Student: What surface of the target does this binder cover?

Tutor: A patch formed by the N-terminal segment, a short strand and the neighbouring helices and loops, mixing hydrophobic and charged side chains. The target is an Ada DNA repair metal-binding domain-containing protein from an unclassified Pelagibacterium, and the binder is a nanobody. All the structures and outcomes we discuss are model predictions, untested by experiment.

Student: Here is the target sequence: MAEIIDVDHLYASVAARDRAYLGQAYVGVRSTGIFCTMGCPSRTPLKKNCRFFETVEDCVAAGFRACKRCRPEQ

And the starting nanobody: QVQLQESGGGTVQPGGSLKLSCSAAPESASSIGAMGWFRQAPGQEREFVAGIRLRYGYTYYADSVKGRFTISRDNAMNAVYLQMNSVKAEDTAVYYCAASHGLVVDDSEEYWDYWGQGTQVTVSS

This is the structural model for those sequences.
């Protein structure tokens, strides 16, 4: 049974710094223009400011730049 | 900017089948992570129907269409399809194609970046 992927599920992973999505999903923060790994140690962004992407390339295409702390592009 | 073009709408009898198509304009299509379909009946809110993550082909369906509709992709053509089988009167709606740079397959409209113009599907005898 396929499960819908939604913002609530992905945001819970960001807030918990859940390693399950490392390398498989990235979070872009609209308020800063920065994208991070799902396990980034920086302050958890507000849910309304989050977008989720499969690849670094998708983040860049959407206009986000890489976080200097978690270095998601590396 | 991505432009989405729907086709395939029309009139179909209850229990019948119809296939909808949606293609994305080429320049930005390589950065699209997900595509899907929503629908809106008169006087109703637009609701999620089906979605697909383009890179892995994972598919997702609203409970109301599960087992009757199939979403598929053609990445070479930057297109997705909605095969509608065993249609019911309640499937009558305008069907909208949607796309996102992100990986969201979500029933919330705000997380989809691009929308088609819509194509009418009418289920009637």
């Amino acid at each position: 049974m396929a499960e819908i992927i939604d913002v609530d599920h992905l945001y819970a992973s960001v807030a918990a710094r859940d390693r399950a999505y490392l390398g498989q999903a990235y979070v872009g923060v609209r308020s800063t223009g920065i994208f991070c790994t799902m396990g980034c140690p920086s302050r958890t962004p507000l849910k309304k400011n989050c977008r989720f992407f499969e690849t670094v390339e998708d983040c860049v295409a959407a206009g986000f730049r890489a976080c200097k702390r978690c270095r998601p592009e590396q | 900017q991505v432009q989405l073009q729907e086709s395939g709408g029309g009139t179909v009898q209850p229990g019948g089948s119809l296939k909808l198509s949606c293609s994305a304009a080429p320049e930005s299509a390589s950065s699209i992570g997900a595509m899907g379909w929503f629908r809106q009946a008169p006087g109703q809110e637009r609701e999620f129907v089906a979605g697909i993550r383009l890179r892995y082909g994972y598919t997702y369906y609203a409970d109301s269409v599960k087992g009757r509709f199939t979403i598929s992709r053609d990445n070479a053509m930057n297109a997705v399809y909605l095969q509608m089988n065993s249609v019911k009167a309640e499937d009558t709606a305008v069907y909208y194609c949607a796309a996102s740079h992100g990986l969201v397959v979500d029933d919330s409209e705000e997380y989809w970046d691009y929308w088609g113009q819509g194509t009418q599907v009418t289920v009637s005898s």

Tutor: Numbering runs sequentially along each chain, with no antibody scheme. Each candidate is built on the best design so far, the reference, and compared with it.

Student: Is the R53→G variant worth pursuing for binding?

Tutor: No, it is predicted to bind worse. In the reference, this CDR2 arginine rests against target I5 and forms a salt bridge with target E54. With glycine there is no reliable binding pose, possibly because this acidic area favors a long, positive side chain.

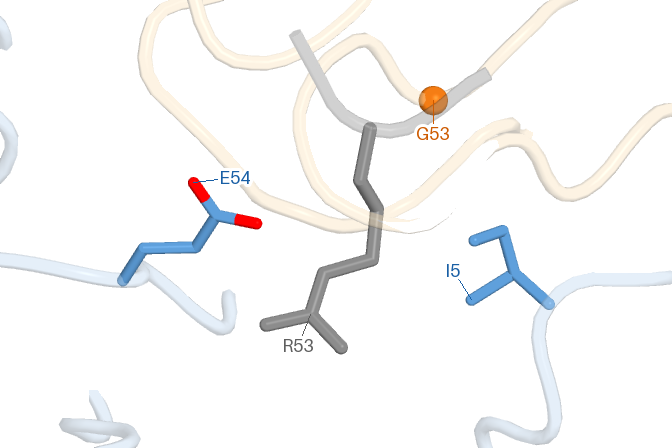
R53→G is shown near target I5 and E54, with the old side chain gray, the new one orange and target residues blue. Only one of the repeated predictions is pictured each time, with dashes for its possible hydrogen bonds; a bond that most other predictions lack is treated as absent in the text.

Student: Is S31→Y/G102→L likely to strengthen binding?

Tutor: No, it is predicted to weaken it greatly. Binder S31 in CDR1 grazes target D58 and A61, while G102 in CDR3 skims the target strand at R51, F52 and F53. The candidate cannot be placed confidently. Both replacements add bulk, so crowding is plausible, but this pair alone cannot tell us where.

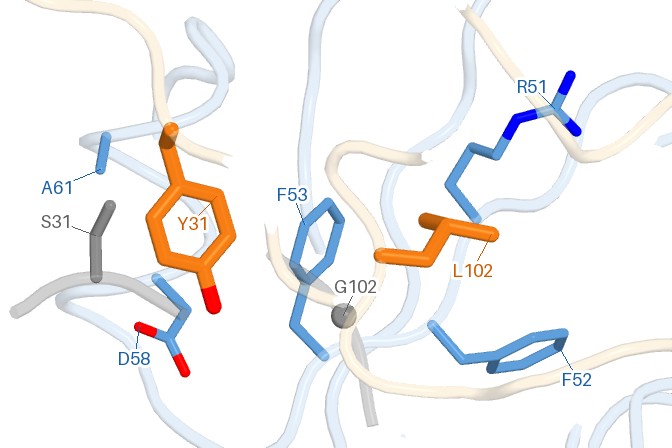
S31→Y/G102→L is shown with target R51, F52, F53, D58 and A61.

Student: Explain what G102→L alone does to binding.

Tutor: It impairs predicted binding. Glycine's light contact with the strand gives way to an uncertain pose, which suggests that leucine lacks room or that the loop needs glycine's flexibility. The loss is smaller than for the pair, so S31→Y probably adds harm there.

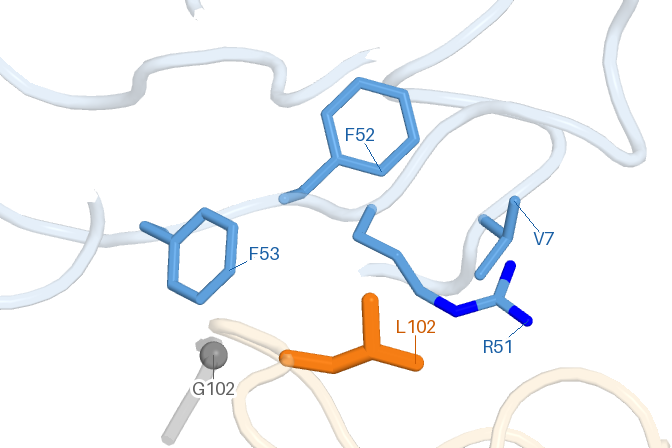
G102→L is shown with target V7, R51, F52 and F53.

Student: Rate E110→R as positive, negative, or null for affinity.

Tutor: Positive, by prediction. The CDR3 glutamate only brushes target R30, and the new arginine puts a positive charge near that positive residue. Like charges ordinarily repel, so the contacts do not explain the gain. E110→R is carried into the new reference.

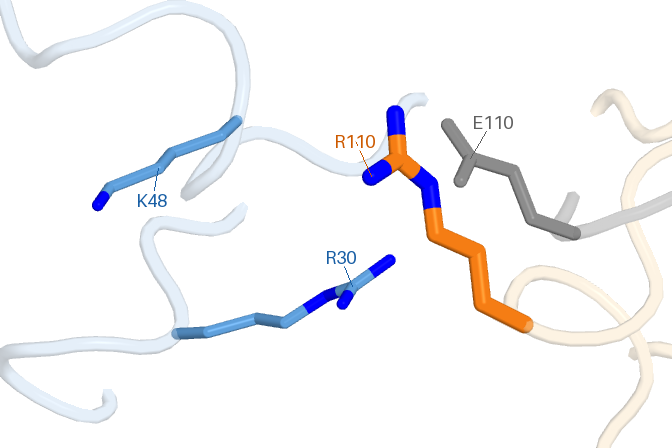
E110→R is shown with target R30 and K48.

Student: With R55→P/Y58→D, does the binder become less sticky toward the target?

Tutor: Yes, far less sticky in the model. In CDR2, R55 forms salt bridges with target E54 and D58, and Y58 just reaches target A2. The candidate has no dependable pose. Losing a positive charge and adding a negative one may suit this acidic surface poorly, and proline may distort the loop, but these effects cannot be separated.

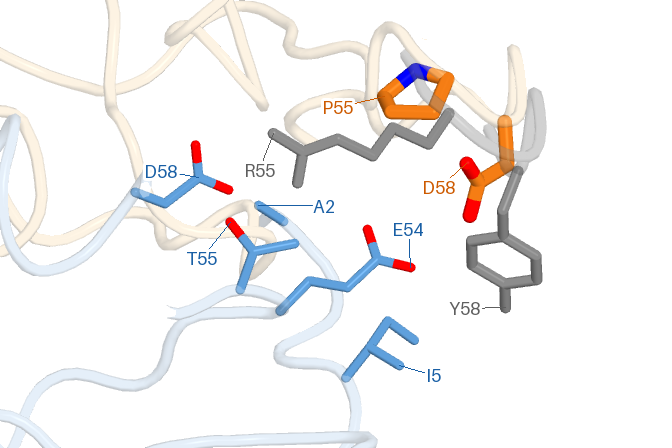
R55→P/Y58→D is shown with target A2, I5, E54, T55 and D58.

Student: What verdict would you give H101→I for binding the target?

Tutor: Unfavourable; predicted binding drops sharply. H101 in CDR3 lies against target F53, A61 and A62, and with isoleucine the complex becomes uncertain. A flat, partly polar ring may fit there in a way that a branched hydrophobic side chain cannot.

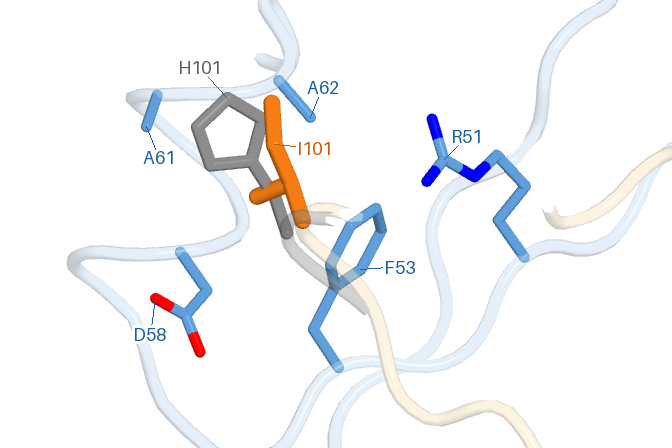
H101→I is shown with target R51, F53, D58, A61 and A62.

Student: Is the Y58→N/Y111→D variant worth pursuing?

Tutor: Yes, it is predicted to bind far better. Y111 in CDR3 leans on target V7 and R51. Aspartate stays against R51, hydrogen-bonds to it through the backbone and forms a salt bridge with target R30. Binder V104 also gains contact with target V7, while position 58 gives up its faint touch on target A2.

Matching an acid to this basic patch is a likely explanation, although neither replacement is tried alone. Both join the reference.

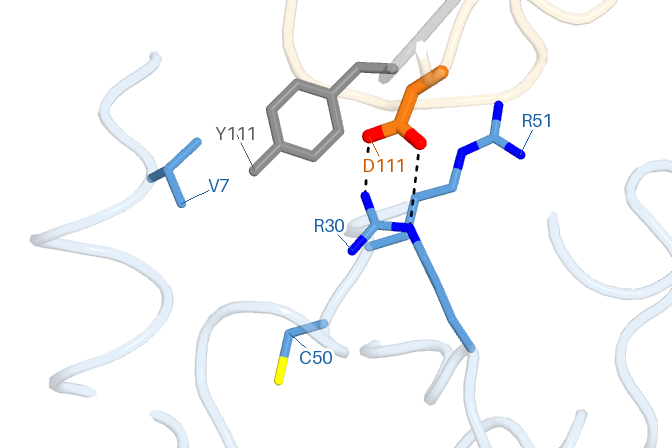
Y111→D is shown with target V7, R30, C50 and R51.

Student: Is D111→P likely to strengthen binding?

Tutor: No, it is expected to weaken it. Proline loses the salt bridge to target R30 and the backbone hydrogen bond to target R51, which it now only skims. Binder R110 also stops resting on R30. Proline has neither a charge nor a backbone NH and restricts the loop, any of which could matter.

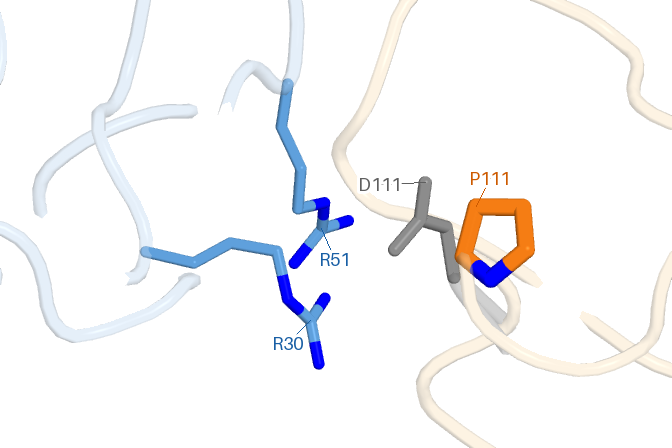
D111→P is shown with target R30 and R51.

Student: Explain what S31→R/D111→E does to binding.

Tutor: It impairs modelled binding. Binder position 31 remains marginal, near target D58 and A61 but no longer E57. Glutamate at 111 keeps the backbone hydrogen bond and forms salt bridges with both target R30 and R51. Those contacts look favourable and do not explain the loss, which could come from either replacement.

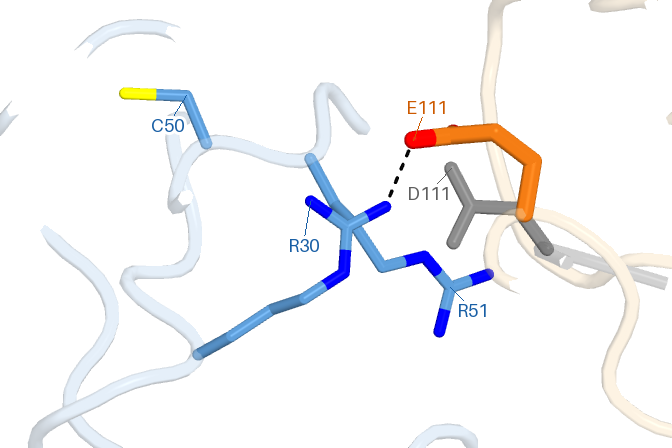
D111→E is shown with target R30, C50 and R51.

Student: How would you rate Y56→F for affinity: positive, negative, or null?

Tutor: Negative, according to the prediction. Y56 in CDR2 sits against target A2 and E54, whereas phenylalanine retains only a glancing contact with E54. The chemical difference is the hydroxyl, so a polar tip seems useful beside this acidic surface.

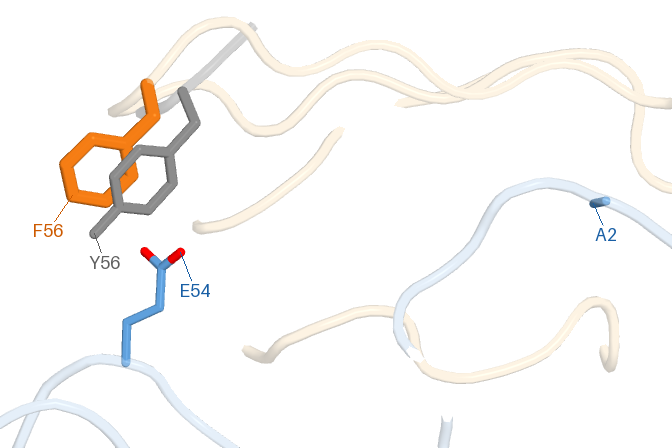
Y56→F is shown with target A2 and E54.

Student: With R55→Q, does the binder become less sticky?

Tutor: Yes, it is computed to be less sticky. Arginine's salt bridges to target E54 and D58 give way to a slight touch on E54. Glutamine is polar but shorter and neutral, which suggests that this position needs charge and reach.

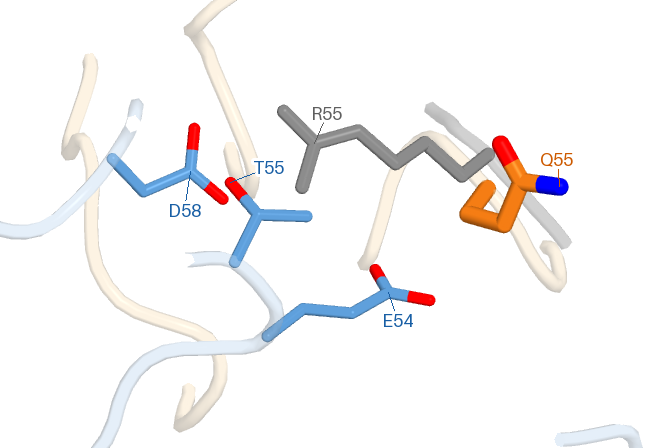
R55→Q is shown with target E54, T55 and D58.

Student: What is your verdict on R55→Y/Y60→I?

Tutor: Unfavourable; predicted binding falls a long way. Binder R55 loses its salt bridges, and Y60, also in CDR2, loses its packing against target I5. Neither new residue holds a stable contact, although binder L103 now reaches I5. The lost charge probably contributes, as with glutamine, but each replacement's share is unknown.

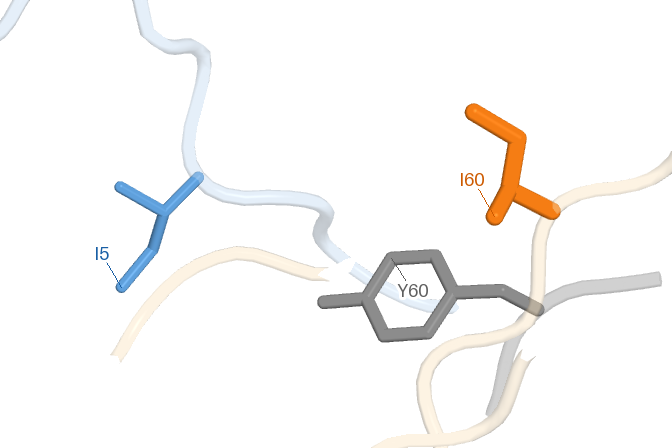
Y60→I is shown with target I5.

Student: Is Y56→R worth pursuing?

Tutor: Not for binding; the prediction is about unchanged. Tyrosine's packing against target A2 and E54 is exchanged for a light contact with target E3. Perhaps a positive, polar tip near these acids compensates in a way that phenylalanine cannot. The reference keeps Y56.

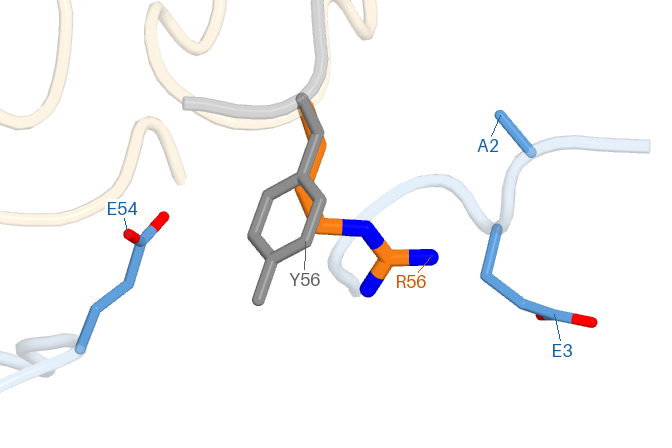
Y56→R is shown with target A2, E3 and E54.

Student: Is R53→F/S100→Y likely to strengthen binding?

Tutor: No, the model has it much weaker. In the reference, R53 engages target I5 and E54, and S100 in CDR3 hydrogen-bonds to target R51. With aromatic rings at both positions, no convincing pose emerges. Lost charge, crowding at the small serine's site, or both could be responsible.

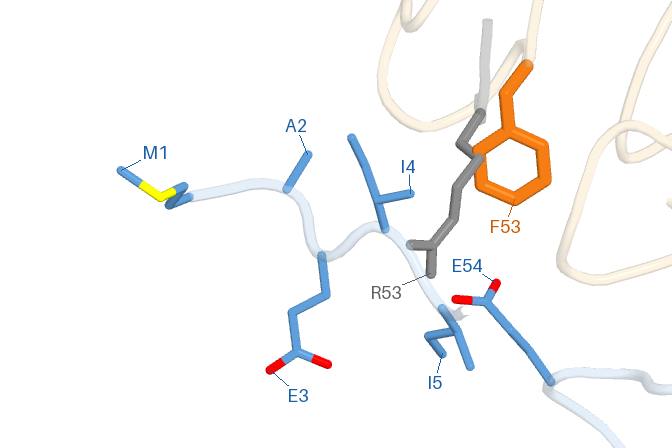
R53→F is shown with target M1 through I5 and E54.

Student: Explain what R53→K does to binding.

Tutor: It leaves predicted binding about the same. Lysine gives up the contact with target I5 and the salt bridge with E54, and instead hydrogen-bonds to the backbone of target I4. That particular bridge therefore seems dispensable if a long, positive side chain finds another partner. R53 stays in the reference.

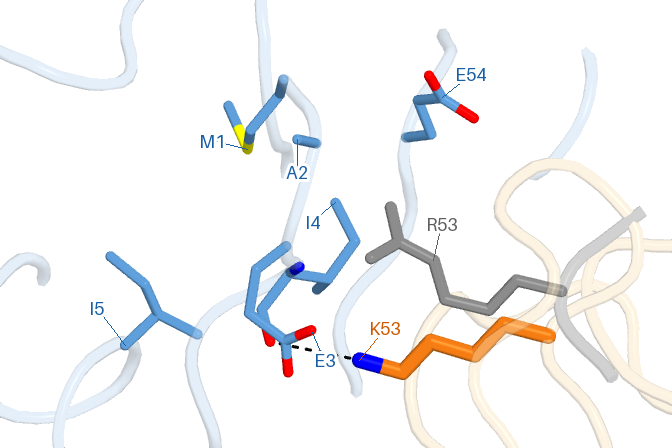
R53→K is shown with target M1 through I5 and E54.

Student: Rate L103→K for affinity.

Tutor: Negative, in the prediction. L103 in CDR3 nestles among target L10, F52, F53 and E54, and its backbone hydrogen-bonds to that of F52. Lysine keeps all of this, so the contacts alone give no explanation. A reasonable inference is that burying a charge among mostly hydrophobic residues is costly.

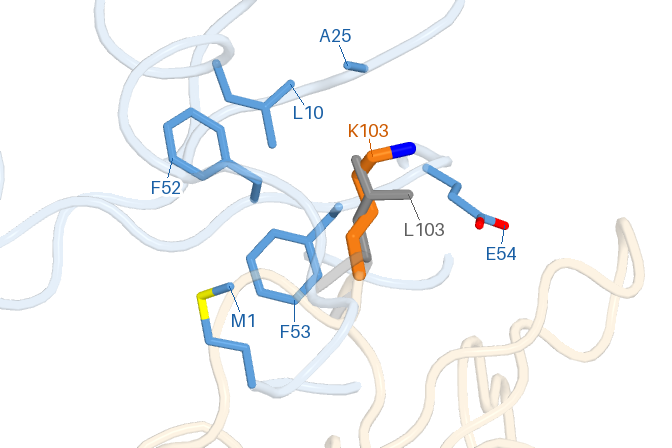
L103→K is shown with target M1, L10, A25, F52, F53 and E54.

Student: Does I32→T make the binder less sticky?

Tutor: Yes, less sticky as modelled. I32 in CDR1 has no lasting contact with the target, and threonine only grazes target D58. Elsewhere, however, binder R55 loses its salt bridge to D58, and binder Y56 comes away from target E54. Isoleucine may help hold those CDR2 residues in position.

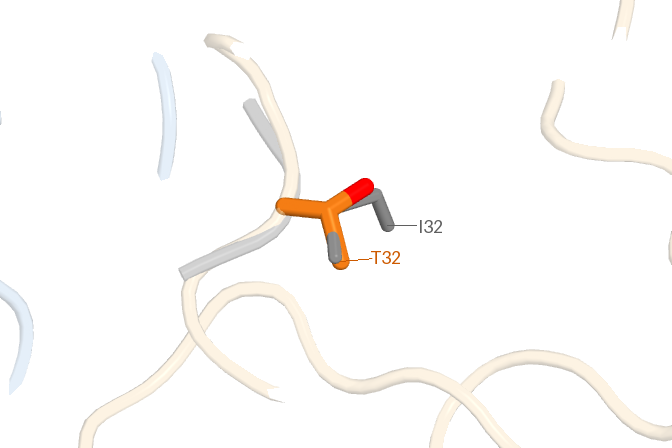
I32→T is shown with no target residue close enough to draw.

Student: What verdict would you give D106→T?

Tutor: Favourable; predicted binding goes up. D106 in CDR3 makes no consistent contact in the reference, while threonine lightly meets target V7. Binder Y56 gains packing against target M1, although V104 loses its packing with target V7, and D111 with target R51. In the starting design D106 lies near target D6, so removing its charge may ease repulsion, but that is tentative. This candidate becomes the reference.

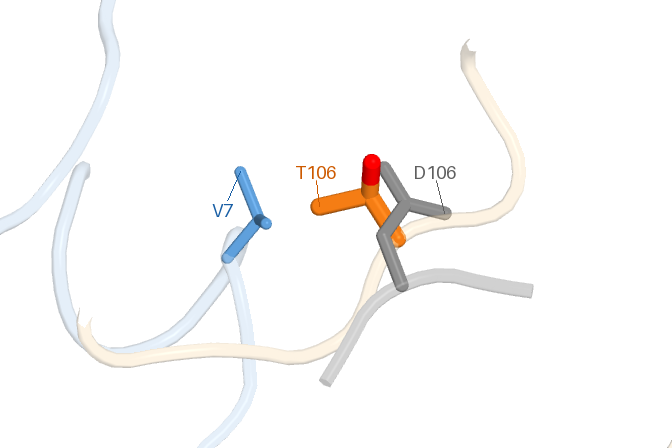
D106→T is shown with target V7.

Student: Which design is best overall?

Tutor: The one carrying Y58→N/D106→T/E110→R/Y111→D. It is predicted to bind far better than the start, with a confidently modelled interface. Its sequence is: QVQLQESGGGTVQPGGSLKLSCSAAPESASSIGAMGWFRQAPGQEREFVAGIRLRYGNTYYADSVKGRFTISRDNAMNAVYLQMNSVKAEDTAVYYCAASHGLVVTDSERDWDYWGQGTQVTVSS

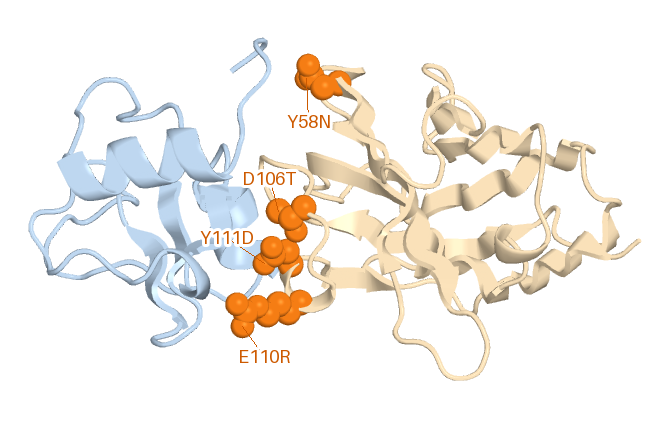
The whole final complex is shown with the target pale blue, the binder pale orange and the side chains that differ from the start as orange spheres.

Student: So what does this target want from a binder?

Tutor: The predictions favor a closely fitted centre with complementary charges on either side. At the centre, binder L103 supplies a hydrophobic side chain for target L10, F52 and F53 and pairs its backbone with the strand. Binder H101 sets its ring against target F53, A61 and A62, with a small G102 between the two.

On the acidic side, they favor R55 for target E54 and D58, arginine or lysine at 53 for the target's N-terminal backbone, and a polar-tipped tyrosine or arginine at 56, with I32 perhaps giving indirect support. On the basic side, they favor D111 for target R30, and the final interface has D113 and S100 engaging target R51. Neutral threonine is preferred to aspartate at 106. Arginine is preferred to glutamate at 110 despite the nearby like charge; in the final model it lies against target R30 and hydrogen-bonds to the backbone of target K48.

The predictions argue against removing the positive charge at binder positions 53 or 55, dropping the hydroxyl at 56, or putting threonine at 32. In CDR3, they disfavor isoleucine at 101, bulk at 102, a buried charge at 103 and proline at 111.